Student: The target is a FadR/GntR family transcriptional regulator from Synergistales, possibly just one domain of it: MLQKIEKSTISEQIIRQIKEIILRGEIKPGEKLPPEREMAEIFSVSRSSVREAIRALQYMGILDIRSNDGIYLNNNINILADHLKFSYLLKKFSFMELVEVRKILEVGVVRLVAERATEEAKLSLHSIFEESLSCQDENEKYVIADYAFHEALAEATQNSLLVDMLQGMKPLLLESNIELVKNPGQIQKATTIHKAILNAIDMGAPDLAEREMLIHFKNVSETLDVVSQHEFDREVREKA

The starting design is a 69-residue minibinder: SSSEEEEEMERMARAFLRALEEDNVAYADIVLRLFYYEFPGEEADDLFDEMYDKFQAQVARNRRRARRR

A model of the two together, with the target as the first chain:
């Protein structure tokens, strides 16, 4: 006769043990955790269970996995990303206020790109756009590709501060855009505008690039007029 | 249970406050993240907001000290 299995997964139990090590101060920010193999031996669990727990803690911003080096307790404070995400979750601002900030910033970004993008940057932008065309059927993949396009625009300005500012919005943008693209036609509208922006950049036409980016944010606003803005914010803020 | 959750919230808030008293802002940030992901209820939001306000105040004080030097 089968019995009821304990309610938490192995990876959840590993996460709790790592949390306790952190709260007891046994590992400090910037310090290295034991390798996955050693942790698996200590916890008497599989390496795959340890890897799963480590990935979850990385997603939460607790751990930093460095390729070919190891696993570290995070020591990088991103004040802007923390401020935006937690202020939004605490209802200090709405998604439409975030859209307004994005419009101010990214309209300027596309003007700069049209003025200064190298041929290499243009080729990269086109490559990233073409990859997004292969993601039209899967909302999560599309949202990641959409963010990558906007990040590449910031990179093409050759102003690392603009890249940093966009990256500060990334966690909130990924979460909110999953909800946004559920609305019919949103992916197609965004794809059409991204192509128009690329064409303006190829022409070296900053006024045209600005006009196209303004249309992009107008389309987002119109989608939120069809859905309740309050309900949109509620859906994004639920822990999904 | 609700009582166990409240006790855990208080334990983590104390760890956070100790980190701020020691001027260990990187550790305080990690405790804030752990707190956020563990306690999703509206009651926890008020406590989190207070912790975050204290965190920001400490970062601002640290910036003022650095500028004077």
């Amino acid at each position: 006769m089968l019995q009821k299995i304990e309610k938490s997964t192995i990876s959840e139990q590993i996460i709790r043990q790592i949390k306790e090590i952190i709260l007891r101060g046994e590992i400090k920010p910037g310090e290295k955790l034991p390798p996955e193999r050693e942790m698996a031996e200590i916890f008497s669990v599989s390496r795959s269970s340890v890897r799963e727990a480590i990935r979850a803690l990385q997603y939460m911003g607790i751990l930093d996995i460095r390729s070919n080096d190891g696993i570290y307790l995070n020591n990088n404070i991103n004040i802007l990303a923390d401020h935006l995400k937690f202020s939004y979750l605490l209802k200090k601002f709405s998604f439409m206020e975030l859209v307004e900030v994005r419009k101010i910033l990214e309209v300027g970004v596309v003007r700069l790109v049209a003025e200064r993008a190298t041929e290499e940057a243009k080729l990269s932008l086109h490559s990233i756009f073409e990859e997004s065309l292969s993601c039209q059927d899967e909302n999560e993949k599309y949202v990641i590709a959409d963010y990558a396009f906007h990040e590449a625009l910031a990179e093409a300005t050759q102003n690392s501060l603009l890249v940093d500012m966009l990256q500060g919005m990334k966690p909130l943008l990924l979460e909110s855009n999953i909800e946004l693209v559920k609305n019919p036609g949103q992916i197609q509208k965004a794809t059409t505008i991204h192509k128009a922006i690329l064409n303006a950049i190829d022409m070296g036409a900053p006024d045209l690039a600005e006009r196209e980016m303004l249309i992009h944010f107008k389309n987002v606003s119109e989608t939120l007029d069809v859905v309740s803005q309050h309900e949109f914010d509620r859906e994004v803020r639920e822990k999904a | 249970s609700s009582s166990e959750e409240e006790e855990e919230m208080e334990r983590m808030a104390r760890a956070f406050l100790r980190a701020l008293e020691e001027d260990n802002v990187a550790y305080a940030d990690i405790v804030l993240r752990l707190f956020y992901y563990e306690f999703p209820g509206e009651e926890a939001d008020d406590l989190f907001d207070e912790m975050y306000d204290k965190f920001q105040a400490q970062v601002a004080r640290n910036r003022r000290r650095a500028r004077r030097r």

Where do they meet?

Tutor: The binder's second helix lies across the target's Ile22, Leu23, Pro29 and Ile62, with Lys19 alongside. Its third helix meets the target from Ile79 to Lys92. All structures and binding changes here are computed, with none measured in a laboratory. Each variant is compared with the reference, the best design so far, and replacements are always in the binder.

Student: Take methionine 12 to aspartate with aspartate 45 to valine. Met12 rests against the target's Lys19, and Asp45 grazes its Leu90. What happens to the bound state?

Tutor: It is predicted to be essentially unaltered, so the reference stays. Asp12 forms a salt bridge with Lys19, but the binder's Glu8 loses its own, perhaps an even trade. Val45 only brushes the target's Lys91.

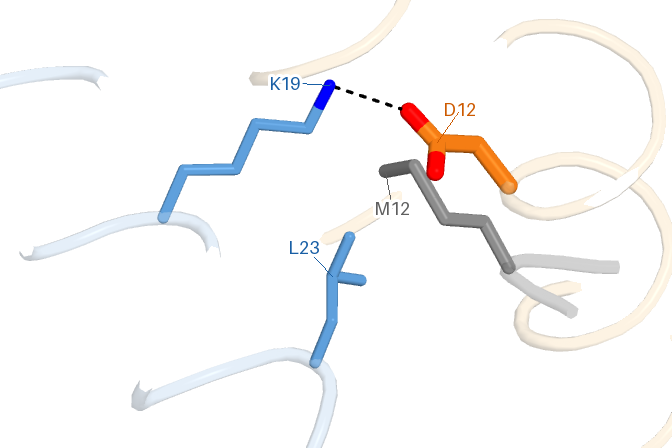
Methionine 12 to aspartate near the target's Lys19 and Leu23, with the old side chain gray, the new one orange and target residues blue. The close-ups each come from a single predicted structure, whose polar contacts are dashed; the description keeps to bonds found in a majority of the models.

Student: Ile30, in the second helix, sits against the target's Pro29, Ile62 and Leu73. Isoleucine 30 to leucine would impair recognition. True?

Tutor: True, as predicted, and no reliable pose emerges. Leucine is equally hydrophobic but branches differently, so shape probably matters here.

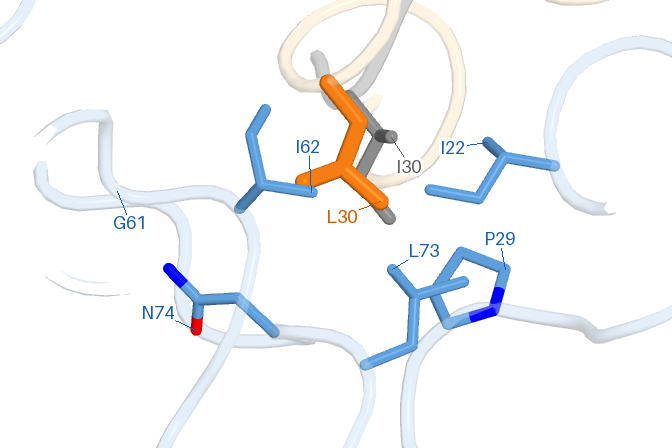
Isoleucine 30 to leucine among the target's Pro29, Ile62 and Leu73.

Student: Should I order alanine 26 to valine with leucine 34 to valine? Ala26 touches the target's Pro29, and Leu34 its Lys19 and Ile62.

Tutor: Predicted binding drops sharply, leaving no dependable pose. Val26 may crowd the proline, or Val34 may fall short of its partners. Valine also favors helices less than either original.

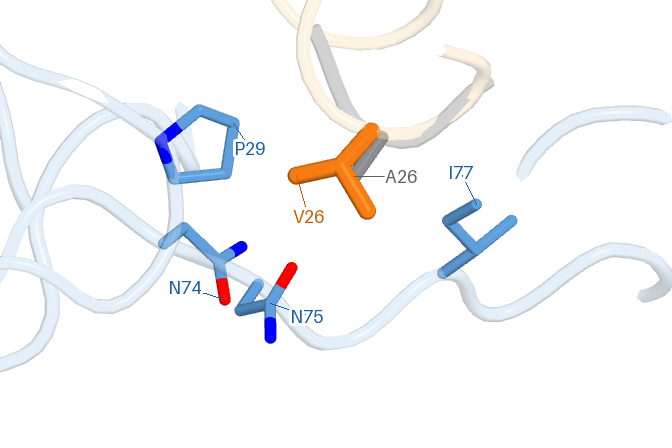
Alanine 26 to valine near the target's Pro29 and Asn75, overlaid on the reference pose.

Student: Arg11, in the first helix, pairs with the target's Glu20, near Lys19. Tyr27 contacts its Ile22 and Pro29 and hydrogen-bonds to the backbone of Ile22 and Leu23. How do arginine 11 to valine and tyrosine 27 to arginine affect the complex?

Tutor: It is strongly destabilised in the prediction, with no trustworthy pose. A salt-bridging side chain and a well-seated ring go together, so either could be responsible.

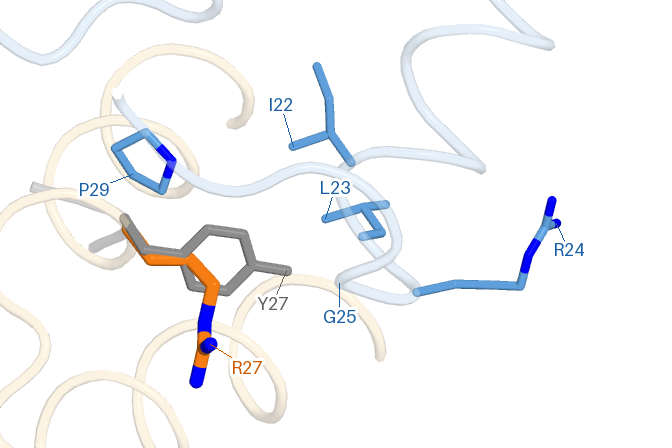
Tyrosine 27 to arginine near the target's Ile22, Leu23 and Pro29, overlaid on the reference pose.

Student: Val31 leans on the target's Leu23. Would valine 31 to glutamate impair recognition?

Tutor: Yes, severely by the prediction, and the binder finds no convincing placement. A carboxylate against leucine would probably shed water without gaining a partner.

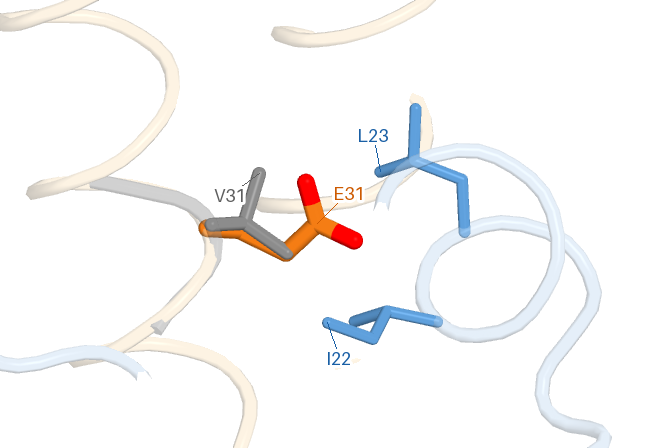
Valine 31 to glutamate beside the target's Ile22 and Leu23, overlaid on the reference pose.

Student: Asp49, in the third helix, touches the target's Leu90 and forms a salt bridge with Lys92. Does aspartate 49 to phenylalanine bind better or worse?

Tutor: Better, according to the prediction, and it becomes the reference. Phe49 lies against the target's Tyr88 and Lys91. Covering an aromatic ring and a lysine's carbon chain apparently outweighs an exposed salt bridge.

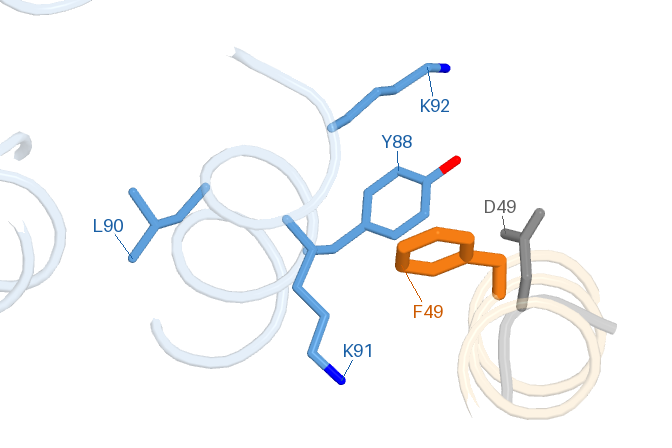
Aspartate 49 to phenylalanine near the target's Tyr88, Lys91 and Lys92.

Student: Ile30 still touches the target's Pro29, Ile62 and Leu73. What does isoleucine 30 to threonine do to the bound state?

Tutor: The modelled complex is destabilised. Thr30 keeps only Ile62. It branches like isoleucine, but is probably too short and polar for this patch.

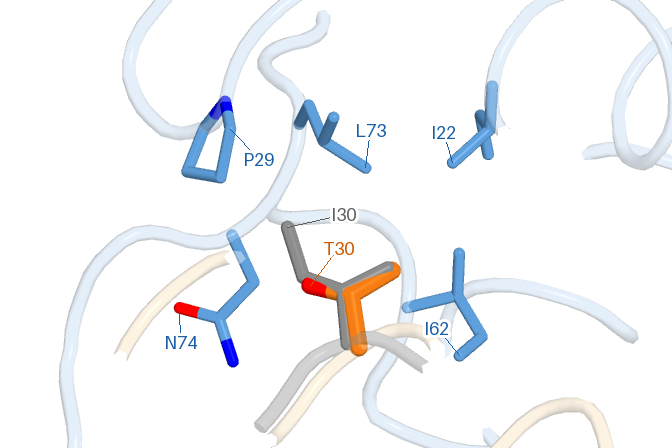
Isoleucine 30 to threonine among the target's Pro29, Ile62 and Leu73.

Student: Tyr52 now lies along the target's Leu84, Lys85 and Tyr88. Tyrosine 52 to phenylalanine would impair recognition. True?

Tutor: Not true; predicted recognition stays steady, and the reference stands. Phe52 keeps the same partners, suggesting the hydroxyl adds little.

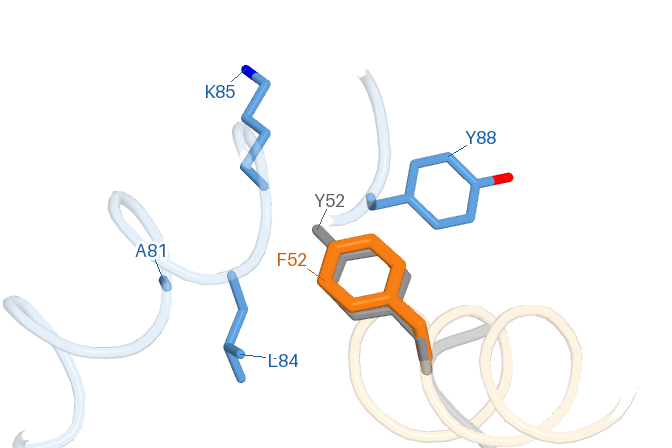
Tyrosine 52 to phenylalanine beside the target's Leu84, Lys85 and Tyr88.

Student: Is tyrosine 27 to lysine worth ordering? The tyrosine still touches the target's Ile22 and Pro29 and bonds to the backbone.

Tutor: Expected binding is about the same, so it isn't adopted. Lys27 loses the hydrogen bonds and only skims the surface. The binder's Ile30 gains the target's Ile22, which may compensate.

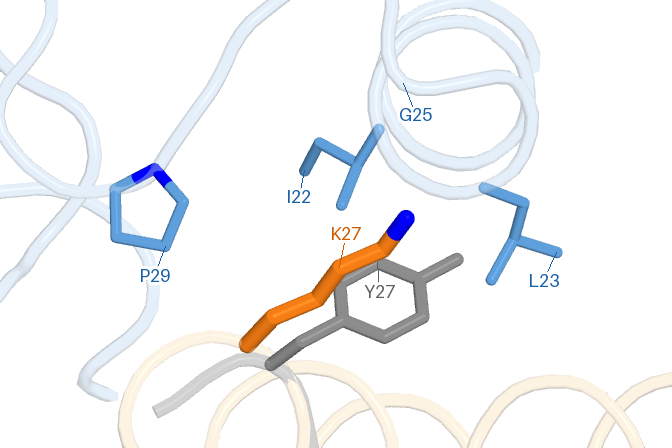
Tyrosine 27 to lysine near the target's Ile22, Leu23, Gly25 and Pro29.

Student: Leu34 contacts the target's Lys19 and Ile62, and Tyr52 its Leu84, Lys85 and Tyr88. How does the complex respond to leucine 34 to phenylalanine with tyrosine 52 to phenylalanine?

Tutor: It is predicted to be stabilised, and both carry forward. Phe34 keeps leucine's partners and adds the target's Ile22, Leu57 and Met60, while Phe52 moves to His83 and Phe86. Since Phe52 alone is neutral, the likelier cause is Phe34 filling a hydrophobic hollow.

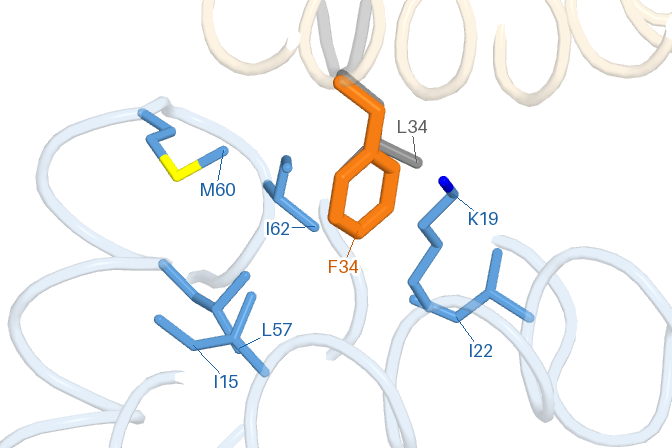
Leucine 34 to phenylalanine among the target's Lys19, Ile22, Leu57, Met60 and Ile62.

Student: Arg33 touches the target's Gly61 and Ile62, bonds to Met60's backbone and pairs with Asp82, near Lys85. Arg63 touches its Ile79. Would arginine 33 to leucine with arginine 63 to tyrosine impair recognition?

Tutor: Yes, predicted recognition suffers. Leu33 retains only Ile62, and Tyr63 makes no lasting contact. Either loss could account for it.

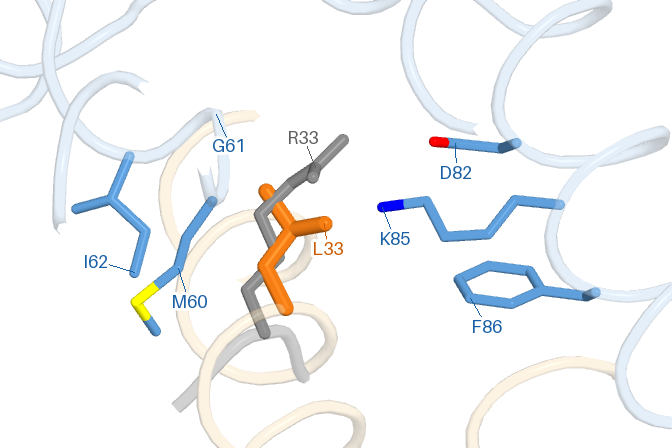
Arginine 33 to leucine near the target's Met60, Ile62 and Asp82.

Student: What about ordering isoleucine 30 to threonine with arginine 63 to tyrosine? That alters the contacts with the target's Pro29, Ile62, Leu73 and Ile79.

Tutor: Computed binding drops. Thr30 again holds only Ile62, and Tyr63 finds no stable partner. Threonine is unfavorable by itself, so this says little about Tyr63.

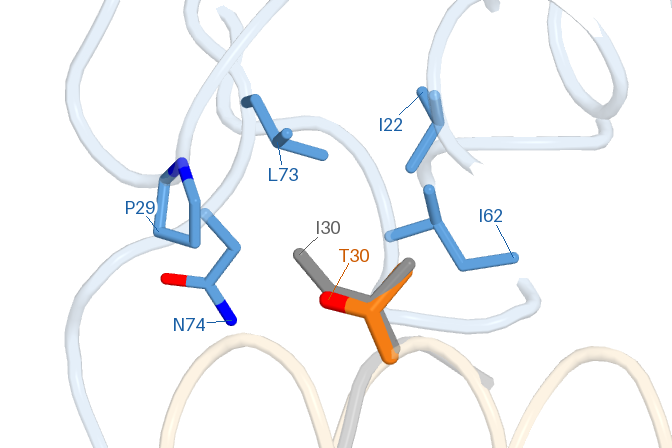
Isoleucine 30 to threonine near the target's Pro29, Ile62 and Leu73.

Student: In this reference, Tyr27 rests on the target's Ile22 and Leu23 and bonds to their backbone. How does tyrosine 27 to lysine affect the bound state now?

Tutor: It is greatly destabilised in the model, with no reliable pose. The same replacement is neutral before Phe34 and Phe52 arrive, so tyrosine's importance seems to depend on context. The contacts don't settle why.

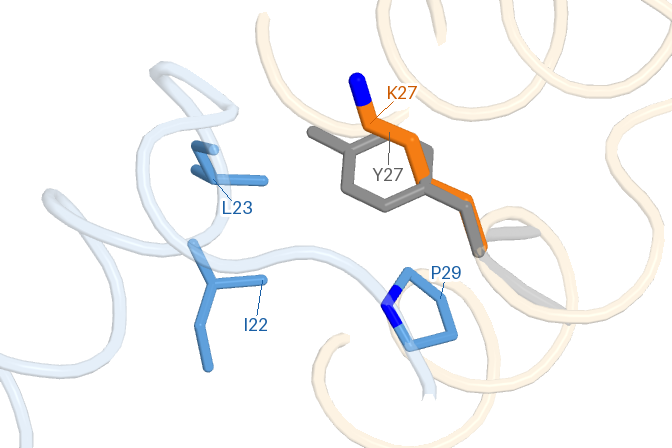
Tyrosine 27 to lysine near the target's Ile22, Leu23 and Pro29, overlaid on the reference pose.

Student: Asp29, in the second helix, sits close to the target's Asp82. Aspartate 29 to glycine would impair recognition. True?

Tutor: Not true; recognition is predicted to improve, giving a new reference. The pose shifts, Gly29 lightly touches the target's Leu80 and Leu84, and the binder's Ile30 gains Leu80. Removing repulsion and bulk probably lets the surfaces settle together, despite glycine's usual cost in a helix.

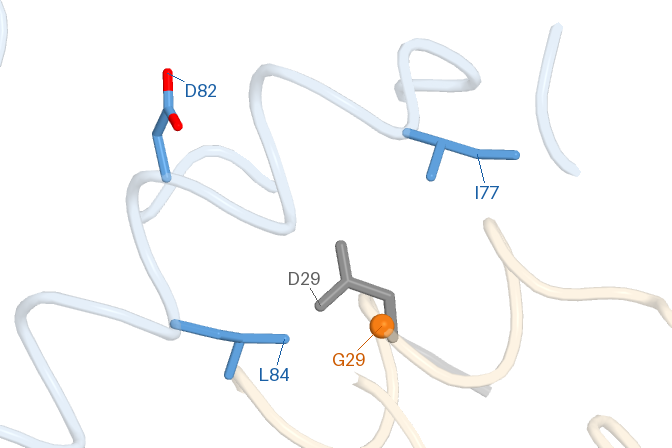
Aspartate 29 to glycine near the target's Ile77, Asp82 and Leu84.

Student: Tyr27 touches the target's Ile22 and Pro29 and keeps its backbone bonds. Pro40, in a loop, grazes its Lys91. Should I order tyrosine 27 to glutamine with proline 40 to tyrosine?

Tutor: Predicted binding is worse. Gln27 keeps the bond to Ile22 but lacks the ring's packing, and Tyr40 only brushes the target's Leu89 and Lys91. The pose shifts, parting the binder's Ile30 and Leu32 from the target's Leu80 and Leu84. Losing the ring or the loop's rigidity could explain it.

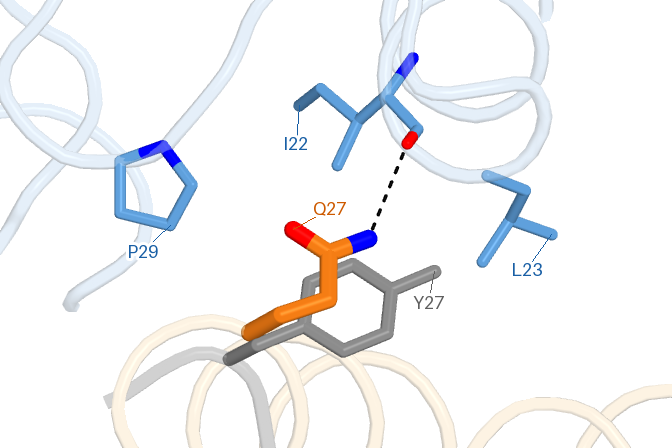
Tyrosine 27 to glutamine near the target's Ile22, Leu23 and Pro29.

Student: Glu38 forms a salt bridge with the target's Lys19, and Phe49 covers its Tyr88, Lys91 and Lys92. What do glutamate 38 to glutamine and phenylalanine 49 to isoleucine do to the complex?

Tutor: They are predicted to destabilise it substantially. Gln38 offers Lys19 only a hydrogen bond, and Ile49 touches the target's Leu90 instead. The pose shifts, again giving up Leu80 and Leu84 contacts. The missing charge and ring may both matter.

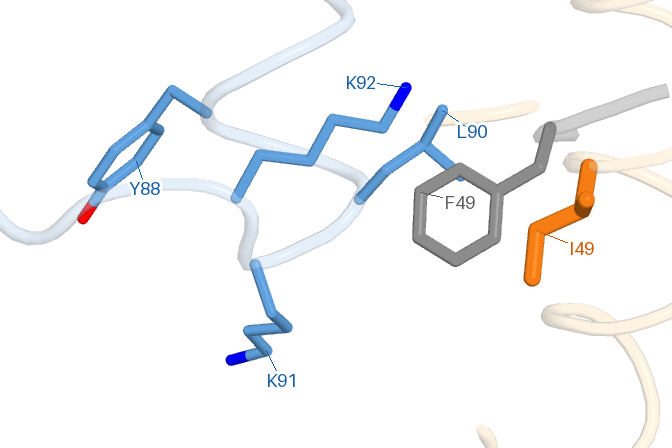
Phenylalanine 49 to isoleucine near the target's Tyr88, Leu90, Lys91 and Lys92.

Student: Asp45 now pairs with the target's Lys91, which Phe49 touches along with Tyr88 and Lys92. Would aspartate 45 to methionine with phenylalanine 49 to histidine impair recognition?

Tutor: It would, in the prediction. Both new residues meet the target's Leu90 in a similarly shifted pose. The salt bridge is gone, and histidine's smaller, polar ring may substitute poorly, but the effects can't be separated.

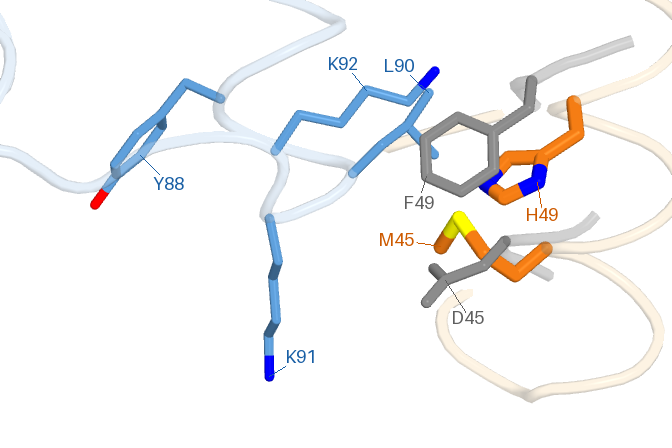
Phenylalanine 49 to histidine and aspartate 45 to methionine near the target's Tyr88, Leu90, Lys91 and Lys92.

Student: Met12 grazes the target's Lys19 and Leu23. Arg33 now touches its Met60, Ile62, His83 and Leu84, hydrogen-bonding to Ser87 and the backbone of Met60 and His83. Does methionine 12 to glutamine with arginine 33 to leucine bind better or worse?

Tutor: Better; predicted binding improves, and both are kept. Gln12 stays peripheral, while Leu33 nestles against the target's Ile62, His83 and Leu84. Leucine may suit this hydrophobic setting now that position 33 has no salt bridge to lose. Its earlier pairing involves Tyr63 and a different pose, and neither variant isolates it.

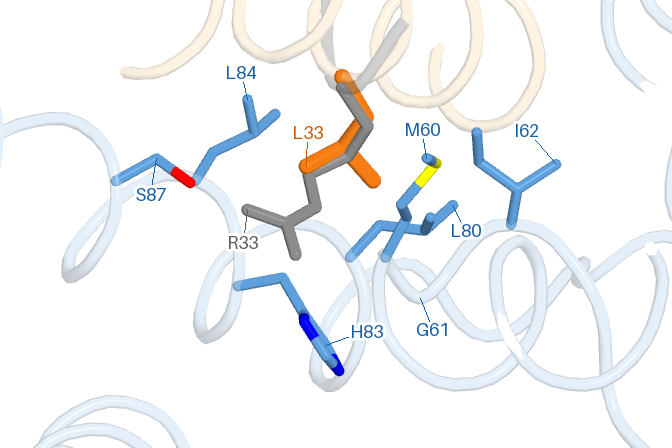
Arginine 33 to leucine among the target's Ile62, His83 and Leu84.

Student: Which design is best overall?

Tutor: That last one, carrying Gln12, Gly29, Leu33, Phe34, Phe49 and Phe52. It is predicted to bind far better than the start, with a confidently modelled interface: SSSEEEEEMERQARAFLRALEEDNVAYAGIVLLFFYYEFPGEEADDLFFEMFDKFQAQVARNRRRARRR

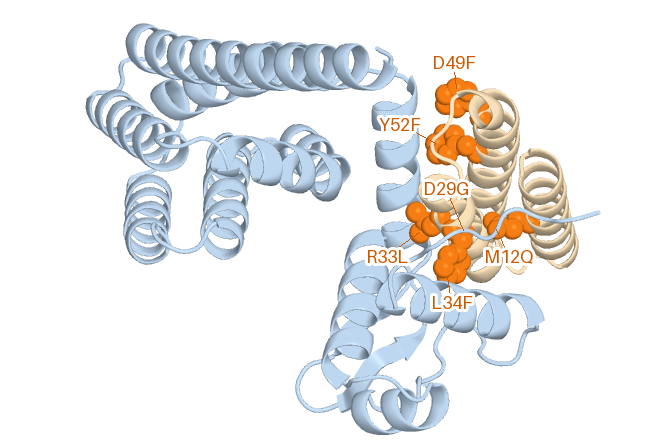
The final complex, with the target pale blue, the binder pale orange and side chains that differ from the start as orange spheres.

Student: So what does this target want from a binder?

Tutor: The predictions favor a closely fitted hydrophobic second helix. That means isoleucine at 30 against the target's Pro29 and Leu73, valine at 31 against Leu23, and phenylalanine at 34 between Ile22, Leu57 and Ile62. Tyrosine at 27 supplies both packing and backbone bonds. Glycine suits 29, and leucine appears to suit 33 alongside it.

On the third helix, they favor phenylalanine at 49 against the target's Tyr88 and Lys91, with either phenylalanine or tyrosine at 52. The binder's Glu38 and Asp45, which pair with the target's Lys19 and Lys91, seem worth keeping, though neither is changed alone. Avoid aspartate at 29, glutamate at 31, and leucine or threonine at 30, and don't assume that a replacement tolerated in one design, like lysine at 27, will be tolerated in the next.